Editing a minibinder against a DUF4352 domain-containing protein

The target is a DUF4352 domain-containing protein from Bacteroidota.

Target sequence: MPSTGDKFVVVLKNNHLGWGTYRKTNSRGKIVGESYLPIPKKYAVNFSITNKDDKSRSNVYLFSTNDGFLRNKELKASGNRKKGCKYAKNLHGNGDLKLLTPWFVHISAVKGTEIEIEFVSSTEIKLTKIK

Starting binder sequence: DEEDEEEMAYVRRGMAKVLNQDPELQEIAKKHGMKIPSASEVPSEEEFQAMLNYIKKELGSERAAEYLIKFGSAQ

The predicted pose of the binder on its target:
């Protein structure tokens, strides 16, 4: 599980920002508003950030944004559920795939915006726009 | 994925369509001196970011996010 002080920075791409479409299937079409943060493989492994296939722990983290815009909300670690692969590749709003979108608008996020993801405990994340 | 740079153009086209239909956005554009594009134009990235910032300034970030979703749905 993550430890207090574990942190990493991600660089946003257009597909993270919630106003582009996903290319999952032709039938999904225009699922605008869904946003997420990527988890680089090395940090998923090194900090043990796991998806729901890891039965030893929850894949849901409390989080707040450092600017106070989102407080006491939940991120779910998901993706990468290949047979035997428990390390997650995305963080998104638990039960609300559009949760991060107003915050990305609030911080004027664009392609290239950098977000720091810090574990303030094994179960809680703080998000910060750093540039 | 990154090859989906056309996704941003898709949302920008939606903005032009919604701007031509939505009196609230038209008033915001006029207040801030932004020319309203025709519904068939694809606004530049700079025009898009400017309009988004004007909406944020006038209506707040949550309403601006709702408009973004509307832009992407206008196709």
């Amino acid at each position: 599980m993550p430890s207090t002080g574990d942190k990493f920075v991600v660089v946003l791409k257009n597909n993270h920002l919630g106003w582009g479409t996903y290319r999952k299937t032709n039938s999904r079409g225009k699922i605008v508003g869904e946003s997420y943060l990527p988890i680089p493989k090395k940090y998923a492994v090194n900090f043990s950030i796991t998806n729901k296939d890891d039965k030893s722990r929850s894949n849901v983290y409390l989080f707040s944004t450092n600017d106070g815009f989102l407080r006491n909300k939940e991120l779910k670690a998901s993706g990468n559920r290949k047979k035997g692969c428990k390390y997650a590749k995305n963080l998104h709003g638990n039960g609300d795939l559009k949760l991060l979108t107003p915050w990305f608008v609030h911080i004027s996020a664009v392609k290239g915006t950098e977000i720091e993801i810090e574990f303030v405990s094994s179960t809680e994340i703080k998000l910060t726009k750093i540039k | 994925d990154e090859e989906d740079e056309e996704e941003m153009a898709y949302v920008r086209r939606g903005m032009a369509k919604v701007l031509n239909q939505d009196p609230e956005l038209q008033e915001i554009a006029k207040k801030h001196g932004m020319k309203i594009p025709s519904a068939s134009e694809v606004p530049s990235e700079e025009e898009f970011q400017a309009m988004l910032n004007y909406i944020k300034k006038e209506l707040g970030s949550e309403r601006a996010a709702e408009y973004l979703i509307k832009f992407g749905s206008a196709q």

All structures and outcomes here are computed, not measured.

The first variant changes binder glutamate 7 to glycine and serine 61 to alanine. Glu7, in helix 1, rests against target Thr21; Ser61, in helix 4, touches target Phe69 and hydrogen-bonds to His106. With this pair, predicted binding gets better, giving a new running best. Gly7 only grazes target residues 19 to 22, while Ala61 loses the hydrogen bond but adds target Val105. Extra room at 7 or a nonpolar fit at 61 could explain the gain.

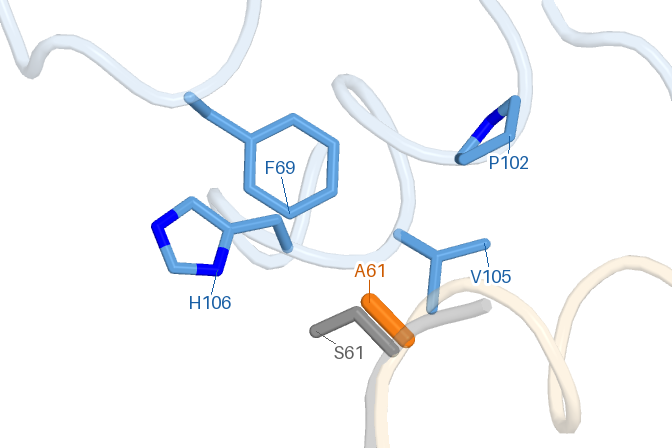
Serine 61 to alanine, with the old side chain gray, the new one orange, and target Phe69, Val105 and His106 blue. Throughout, dashed lines are the polar contacts of just the one model drawn; the text goes by what most predictions agree on, which may be fewer bonds.

Next come glutamine 49 to tyrosine, in helix 3, and glycine 72 to proline, in helix 4. Gln49 only brushes target Trp19 and Val110, as Gly72 does Val32. Affinity is estimated to be higher than that of the running best, and both edits stay. Tyr49 lies against target Trp19 and Val110 and hydrogen-bonds to Trp19, while Pro72 meets Val32. Both probably cover hydrophobic surface better.

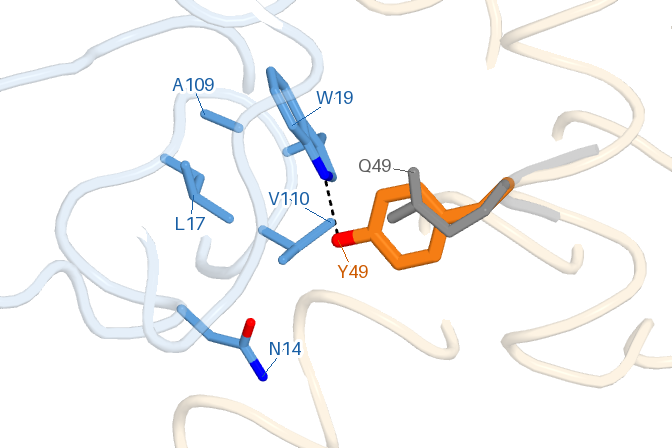
Glutamine 49 to tyrosine, near target Trp19 and Val110.

Methionine 8 to aspartate, tyrosine 49 to glutamine and alanine 61 to aspartate replace two partners of target Trp19 and one of Phe69, Val105 and His106. The predicted effect is strongly unfavorable for binding. The binder cannot be placed reliably, so contacts offer no explanation, though burying charges against nonpolar surface is usually costly.

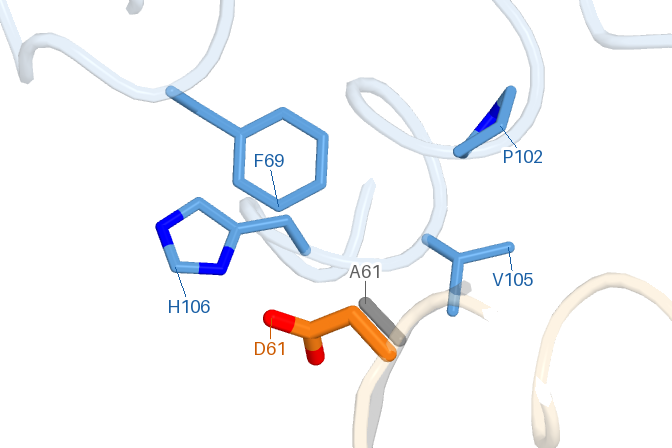
Alanine 61 to aspartate, near target Phe69, Val105 and His106.

Another variant combines glutamate 6 to arginine, valine 11 to phenylalanine and alanine 61 to proline. On the target, Glu6 hydrogen-bonds to Tyr22, Val11 touches Trp19 and Val32, and Ala61 meets Phe69, Val105 and His106. The set seems to help modelled binding and becomes the running best. Arg6 has no lasting partner, while Phe11 and Pro61 keep their predecessors' neighbors. The contacts leave the gain unexplained, though proline may stiffen the start of helix 4.

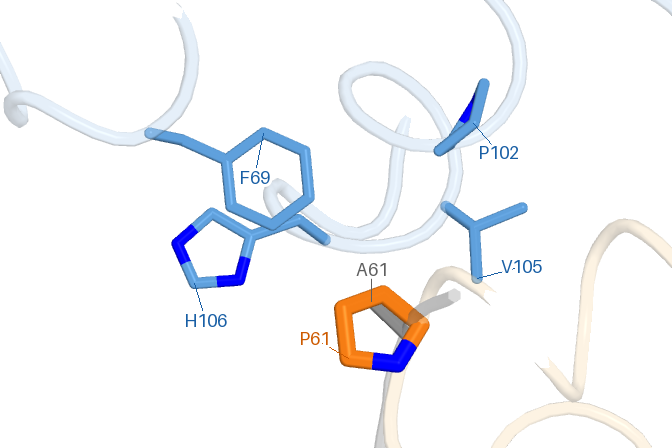
Alanine 61 to proline, beside target Phe69, Val105 and His106.

Now take methionine 8 to aspartate, phenylalanine 11 to isoleucine and proline 61 to serine. Met8 and Phe11 touch target Trp19, and Pro61 sits on the target's Phe69 patch. Here, predicted binding gets much worse. Asp8 trades target Trp19 for Gly20, Ile11 loses Val32, and Ser61 loses Val105 while regaining the His106 hydrogen bond. That bond apparently cannot offset the lost nonpolar contact.

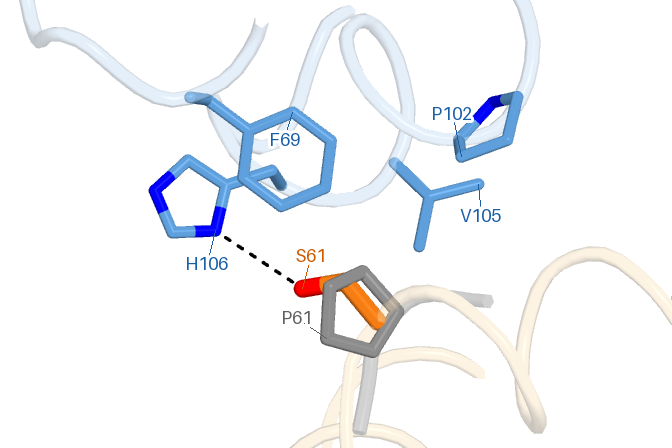
Proline 61 to serine, near target Phe69, Val105 and His106.

The next edits are glutamate 3 to isoleucine, lysine 56 to methionine and glutamate 62 to leucine. Glu3 has no regular partner, and Glu62 touches target Phe69. Lys56, in helix 3, hydrogen-bonds to target Ser108 and the backbone of Val105 and His106. Estimated affinity falls far below that of the running best. Ile3 gains target Thr21 and Leu62 gains Pro102, but Met56 merely leans on Val105. Losing the lysine's hydrogen-bonding amine is a likely cost.

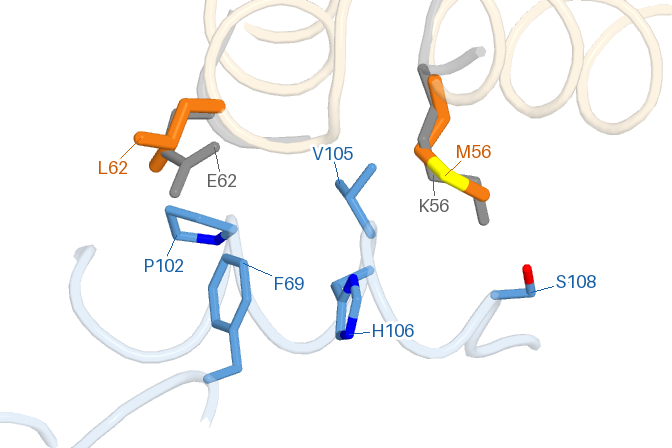
Lysine 56 to methionine and glutamate 62 to leucine, near target Phe69, Val105 and Ser108.

Tyrosine 49 to tryptophan comes with alanine 65 to glutamate. Tyr49 engages target Trp19 and Val110, and Ala65, in helix 4, sits against target Pro102. The computed effect on binding is very unfavorable. No dependable binding arrangement emerges to show why; either larger side chain might crowd the interface.

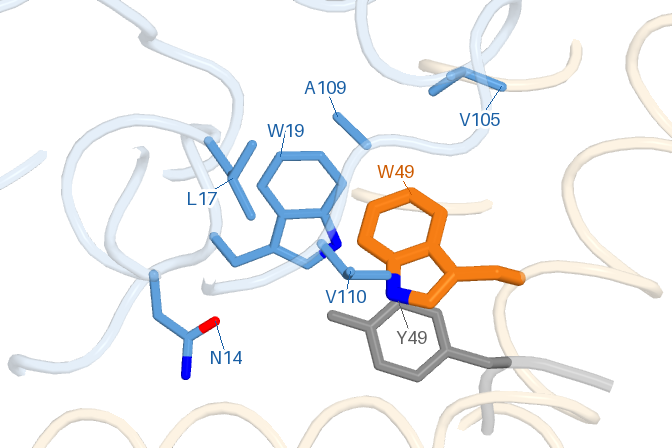
Tyrosine 49 to tryptophan, near target Trp19 and Val110.

Then come phenylalanine 11 to methionine, lysine 56 to serine and alanine 64 to isoleucine. Phe11 touches target Trp19 and Val32, Lys56 hydrogen-bonds around target Val105, and Ala64 skims that valine. In the prediction, these seem to hurt binding badly. Met11 keeps the same partners and Ile64 reaches target Val105, but the hydrogen bonds from binder positions 56 and 49 disappear. Serine is probably too short to replace lysine.

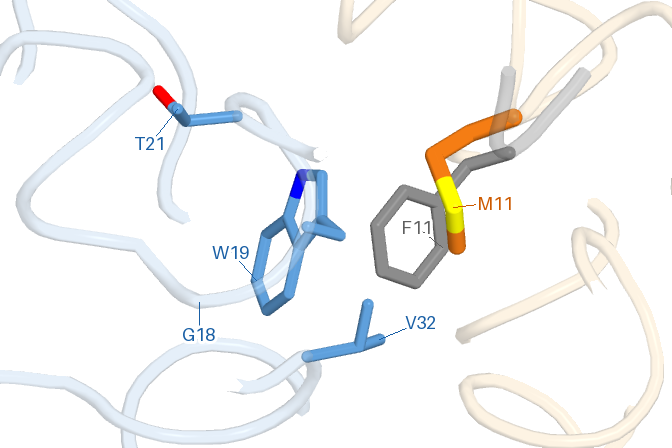
Phenylalanine 11 to methionine, near target Trp19 and Val32.

Consider aspartate 4 to tyrosine, phenylalanine 11 to methionine and alanine 65 to phenylalanine. Asp4 touches target Asn14 and hydrogen-bonds to the Asn15 backbone; Phe11 meets target Trp19 and Val32, and Ala65 meets Pro102. When it comes to this trio, expected binding gets far worse. Met11 holds its neighbors, Tyr4 loses the hydrogen bond, and Phe65 reaches target Thr101 and Lys98 as binder Ile69 leaves Lys98. The missing bond or crowding at 65 may be responsible.

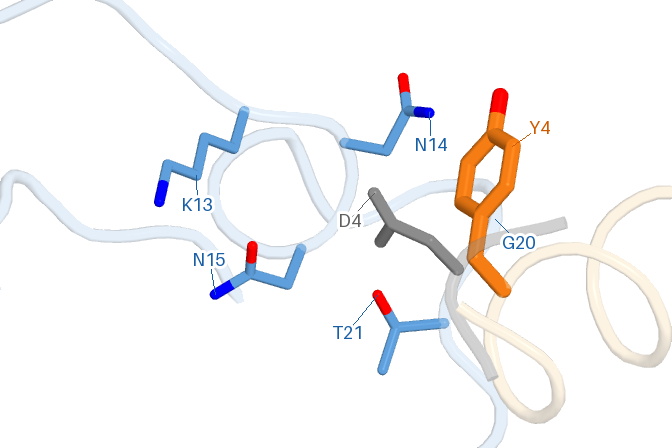
Aspartate 4 to tyrosine, near target Asn14, Asn15 and Gly20.

Tyrosine 49 to tryptophan returns with alanine 65 to aspartate, replacing the residue on target Trp19 and Val110 and the one on Pro102. This variant's affinity is estimated to be much lower than the running best's. Its placement is too uncertain to read contacts from, and the tryptophan's effect cannot be separated from the acid's.

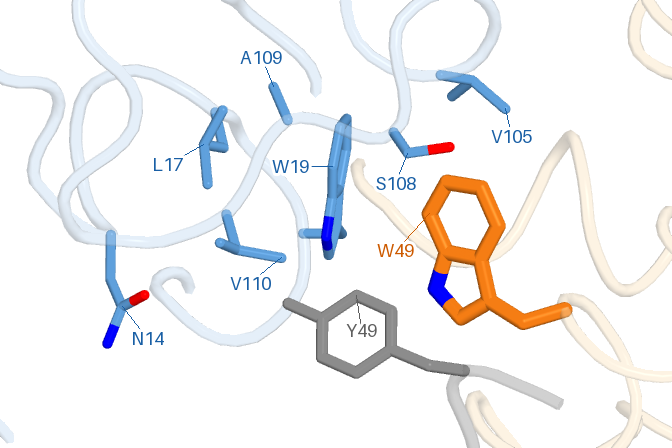
Tyrosine 49 to tryptophan, beside target Trp19, Ser108 and Val110.

Glycine 7 to glutamate and tyrosine 49 to glutamine restore two starting residues. Gly7 lies lightly along target residues 19 to 22, and Tyr49 spans target Trp19 and Val110. The modelled effect is strongly unfavorable for binding. Glu7 touches target Thr21, Gln49 hardly reaches Val110, and binder Asp4 loses its bond to target Asn15. Glutamine likely leaves a gap, while glutamate may shift helix 1.

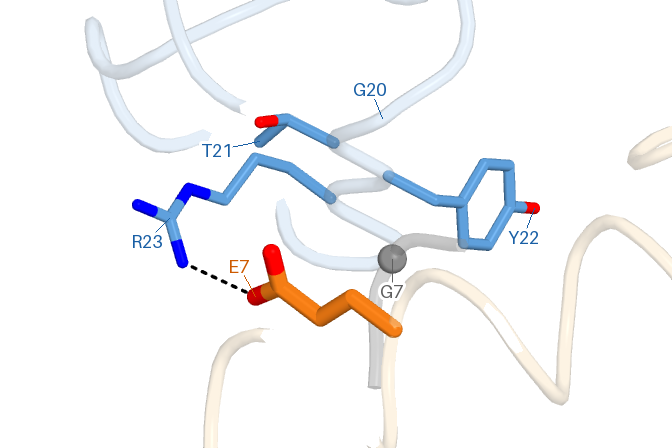
Glycine 7 to glutamate, near target Gly20, Thr21 and Tyr22.

Glycine 7 to valine, phenylalanine 48 to tryptophan and tyrosine 49 to asparagine all surround target Trp19, which Gly7 grazes and both rings contact. Together they seem to hurt predicted binding greatly. Val7 meets target Gly20 and Thr21, Trp48 scarcely reaches Trp19, and Asn49 has no consistent partner. Binder Met8 also leaves that tryptophan, so poorer coverage of it is a plausible cause.

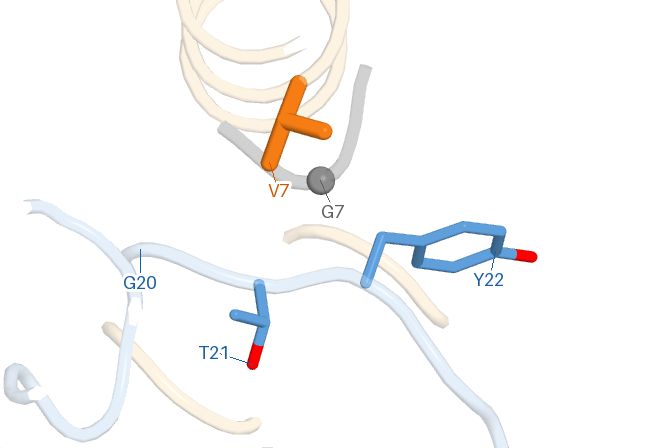
Glycine 7 to valine, near target Gly20, Thr21 and Tyr22.

Within helix 1, the next variant changes arginine 6 to valine, alanine 9 to arginine and phenylalanine 11 to alanine. Of these, only Phe11 has steady partners, target Trp19 and Val32. Computed binding gets better, and all three edits carry forward. Val6 rests on target Tyr22, Arg9 stays free, and Ala11 just brushes Trp19. Binder Asp4 gains contact with target Lys13 and hydrogen bonds to Asn14 and Asn15. The helix may seat better, and a ring at 11 appears dispensable.

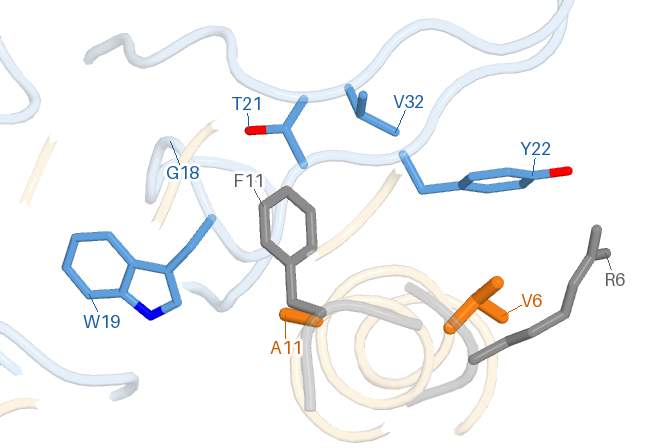
Phenylalanine 11 to alanine and arginine 6 to valine, near target Trp19, Tyr22 and Val32.

Valine 6 to glutamate, glycine 7 to glutamate and tyrosine 49 to glutamine follow. Val6 touches target Tyr22, Gly7 skims the same stretch, and Tyr49 holds target Trp19 and Val110. Affinity is estimated to be far below that of the running best. Glu7 contacts target Gly20 through Tyr22, but Glu6 disengages and Gln49 nearly does. Binder Asp4 and Glu5 also lose hydrogen bonding, again suggesting a gap at 49 and a displaced helix 1.

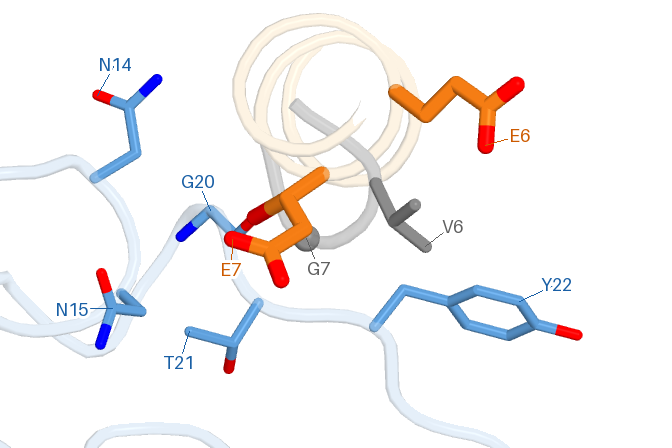
Glycine 7 to glutamate and valine 6 to glutamate, near target Gly20, Thr21 and Tyr22.

Next are aspartate 4 to leucine, lysine 56 to histidine and alanine 65 to methionine. Asp4 hydrogen-bonds to target Asn14 and Asn15, and Lys56 to Val105, His106 and Ser108; Ala65 touches target Thr101 and Pro102. The expected effect is highly unfavorable for binding. With no trustworthy model of the complex, lost hydrogen bonds and bulk at 65 remain guesses.

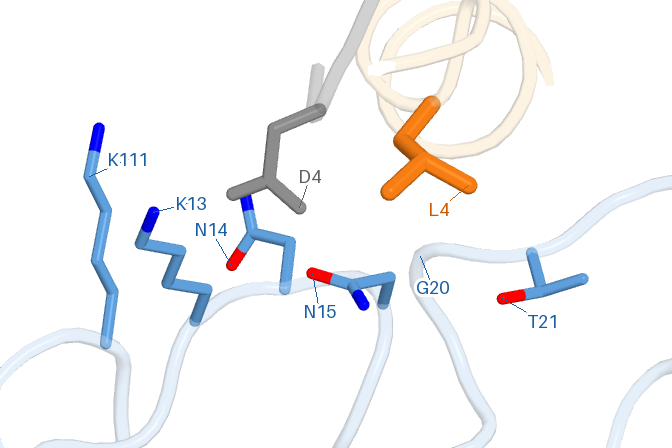
Aspartate 4 to leucine, near target Lys13, Asn14 and Asn15.

Valine 6 to aspartate is paired with glutamate 41 to lysine. Val6 lies on target Tyr22, while Glu41, in a loop, has no stable target contact. The pair seems to hurt computed binding severely. Neither new residue engages the target, and binder Asp4 loses target Lys13 and its hydrogen bonds to Asn14. Valine may help seat helix 1, though the charge reversal at 41 could also matter.

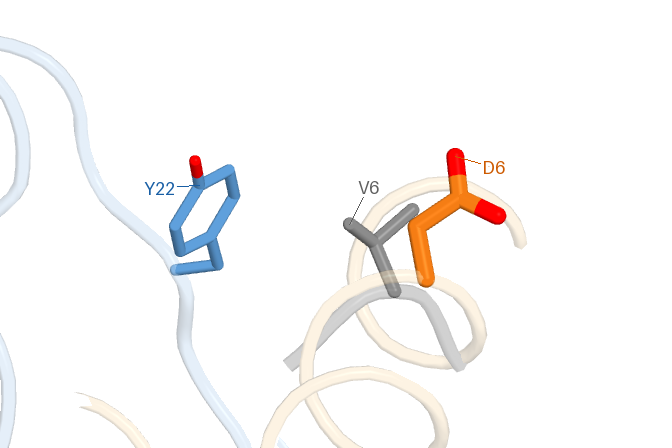
Valine 6 to aspartate, beside target Tyr22.

Now take glutamate 3 to lysine, aspartate 4 to phenylalanine and phenylalanine 48 to tryptophan. Glu3 grazes target Asn15, Asp4 bonds to target Asn14 and Asn15, and Phe48 touches target Trp19. With these, predicted binding gets much worse. Trp48 keeps its partner, Phe4 meets target Asn14, Trp19 and Gly20 without hydrogen bonds, and Lys3 approaches target Lys24. Binder Glu5 loses its salt bridge to target Lys111. Lost polar contacts and charge repulsion may both contribute.

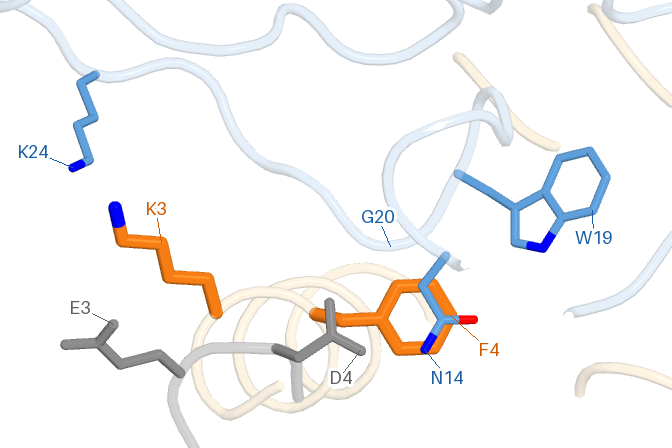
Aspartate 4 to phenylalanine and glutamate 3 to lysine, near target Asn14, Trp19 and Lys24, with the old binder overlaid on the new pose.

The overall best is the variant that introduces Val6, Arg9 and Ala11 while retaining Gly7, Tyr49, Pro61 and Pro72. It is predicted to bind far better than the start, with a confidently modelled interface.

Final binder sequence: DEEDEVGMRYARRGMAKVLNQDPELQEIAKKHGMKIPSASEVPSEEEFYAMLNYIKKELGPERAAEYLIKFPSAQ

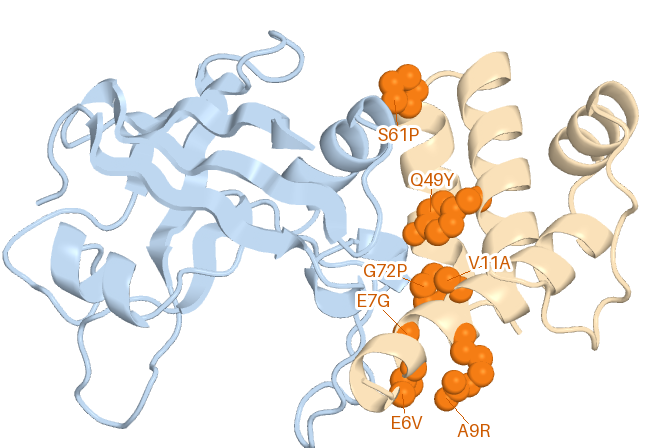
The final complex, with the target pale blue, the binder pale orange and side chains that differ from the start as orange spheres.

The predictions favor a hydrophobic cluster around target Trp19, built from binder Phe48, Tyr49, Leu68 and Pro72, with the tyrosine also supplying a hydrogen bond. They favor polar anchors alongside it: binder Asp4 for target Asn14 and Asn15, Glu5 for target Lys111, and a long donor, Lys56, for target Ser108 and the nearby backbone. Elsewhere they prefer compact binder residues: Val6 on target Tyr22, Gly7 beside it, Pro61 on target Phe69, Val105 and His106, and Ala65 on target Pro102.

They argue against acids at binder positions 6, 8 and 61, larger residues at 7 and 65, hydrophobic replacements for Asp4, and giving up Tyr49 or Lys56. Because every variant combines edits, each single-position preference is an inference.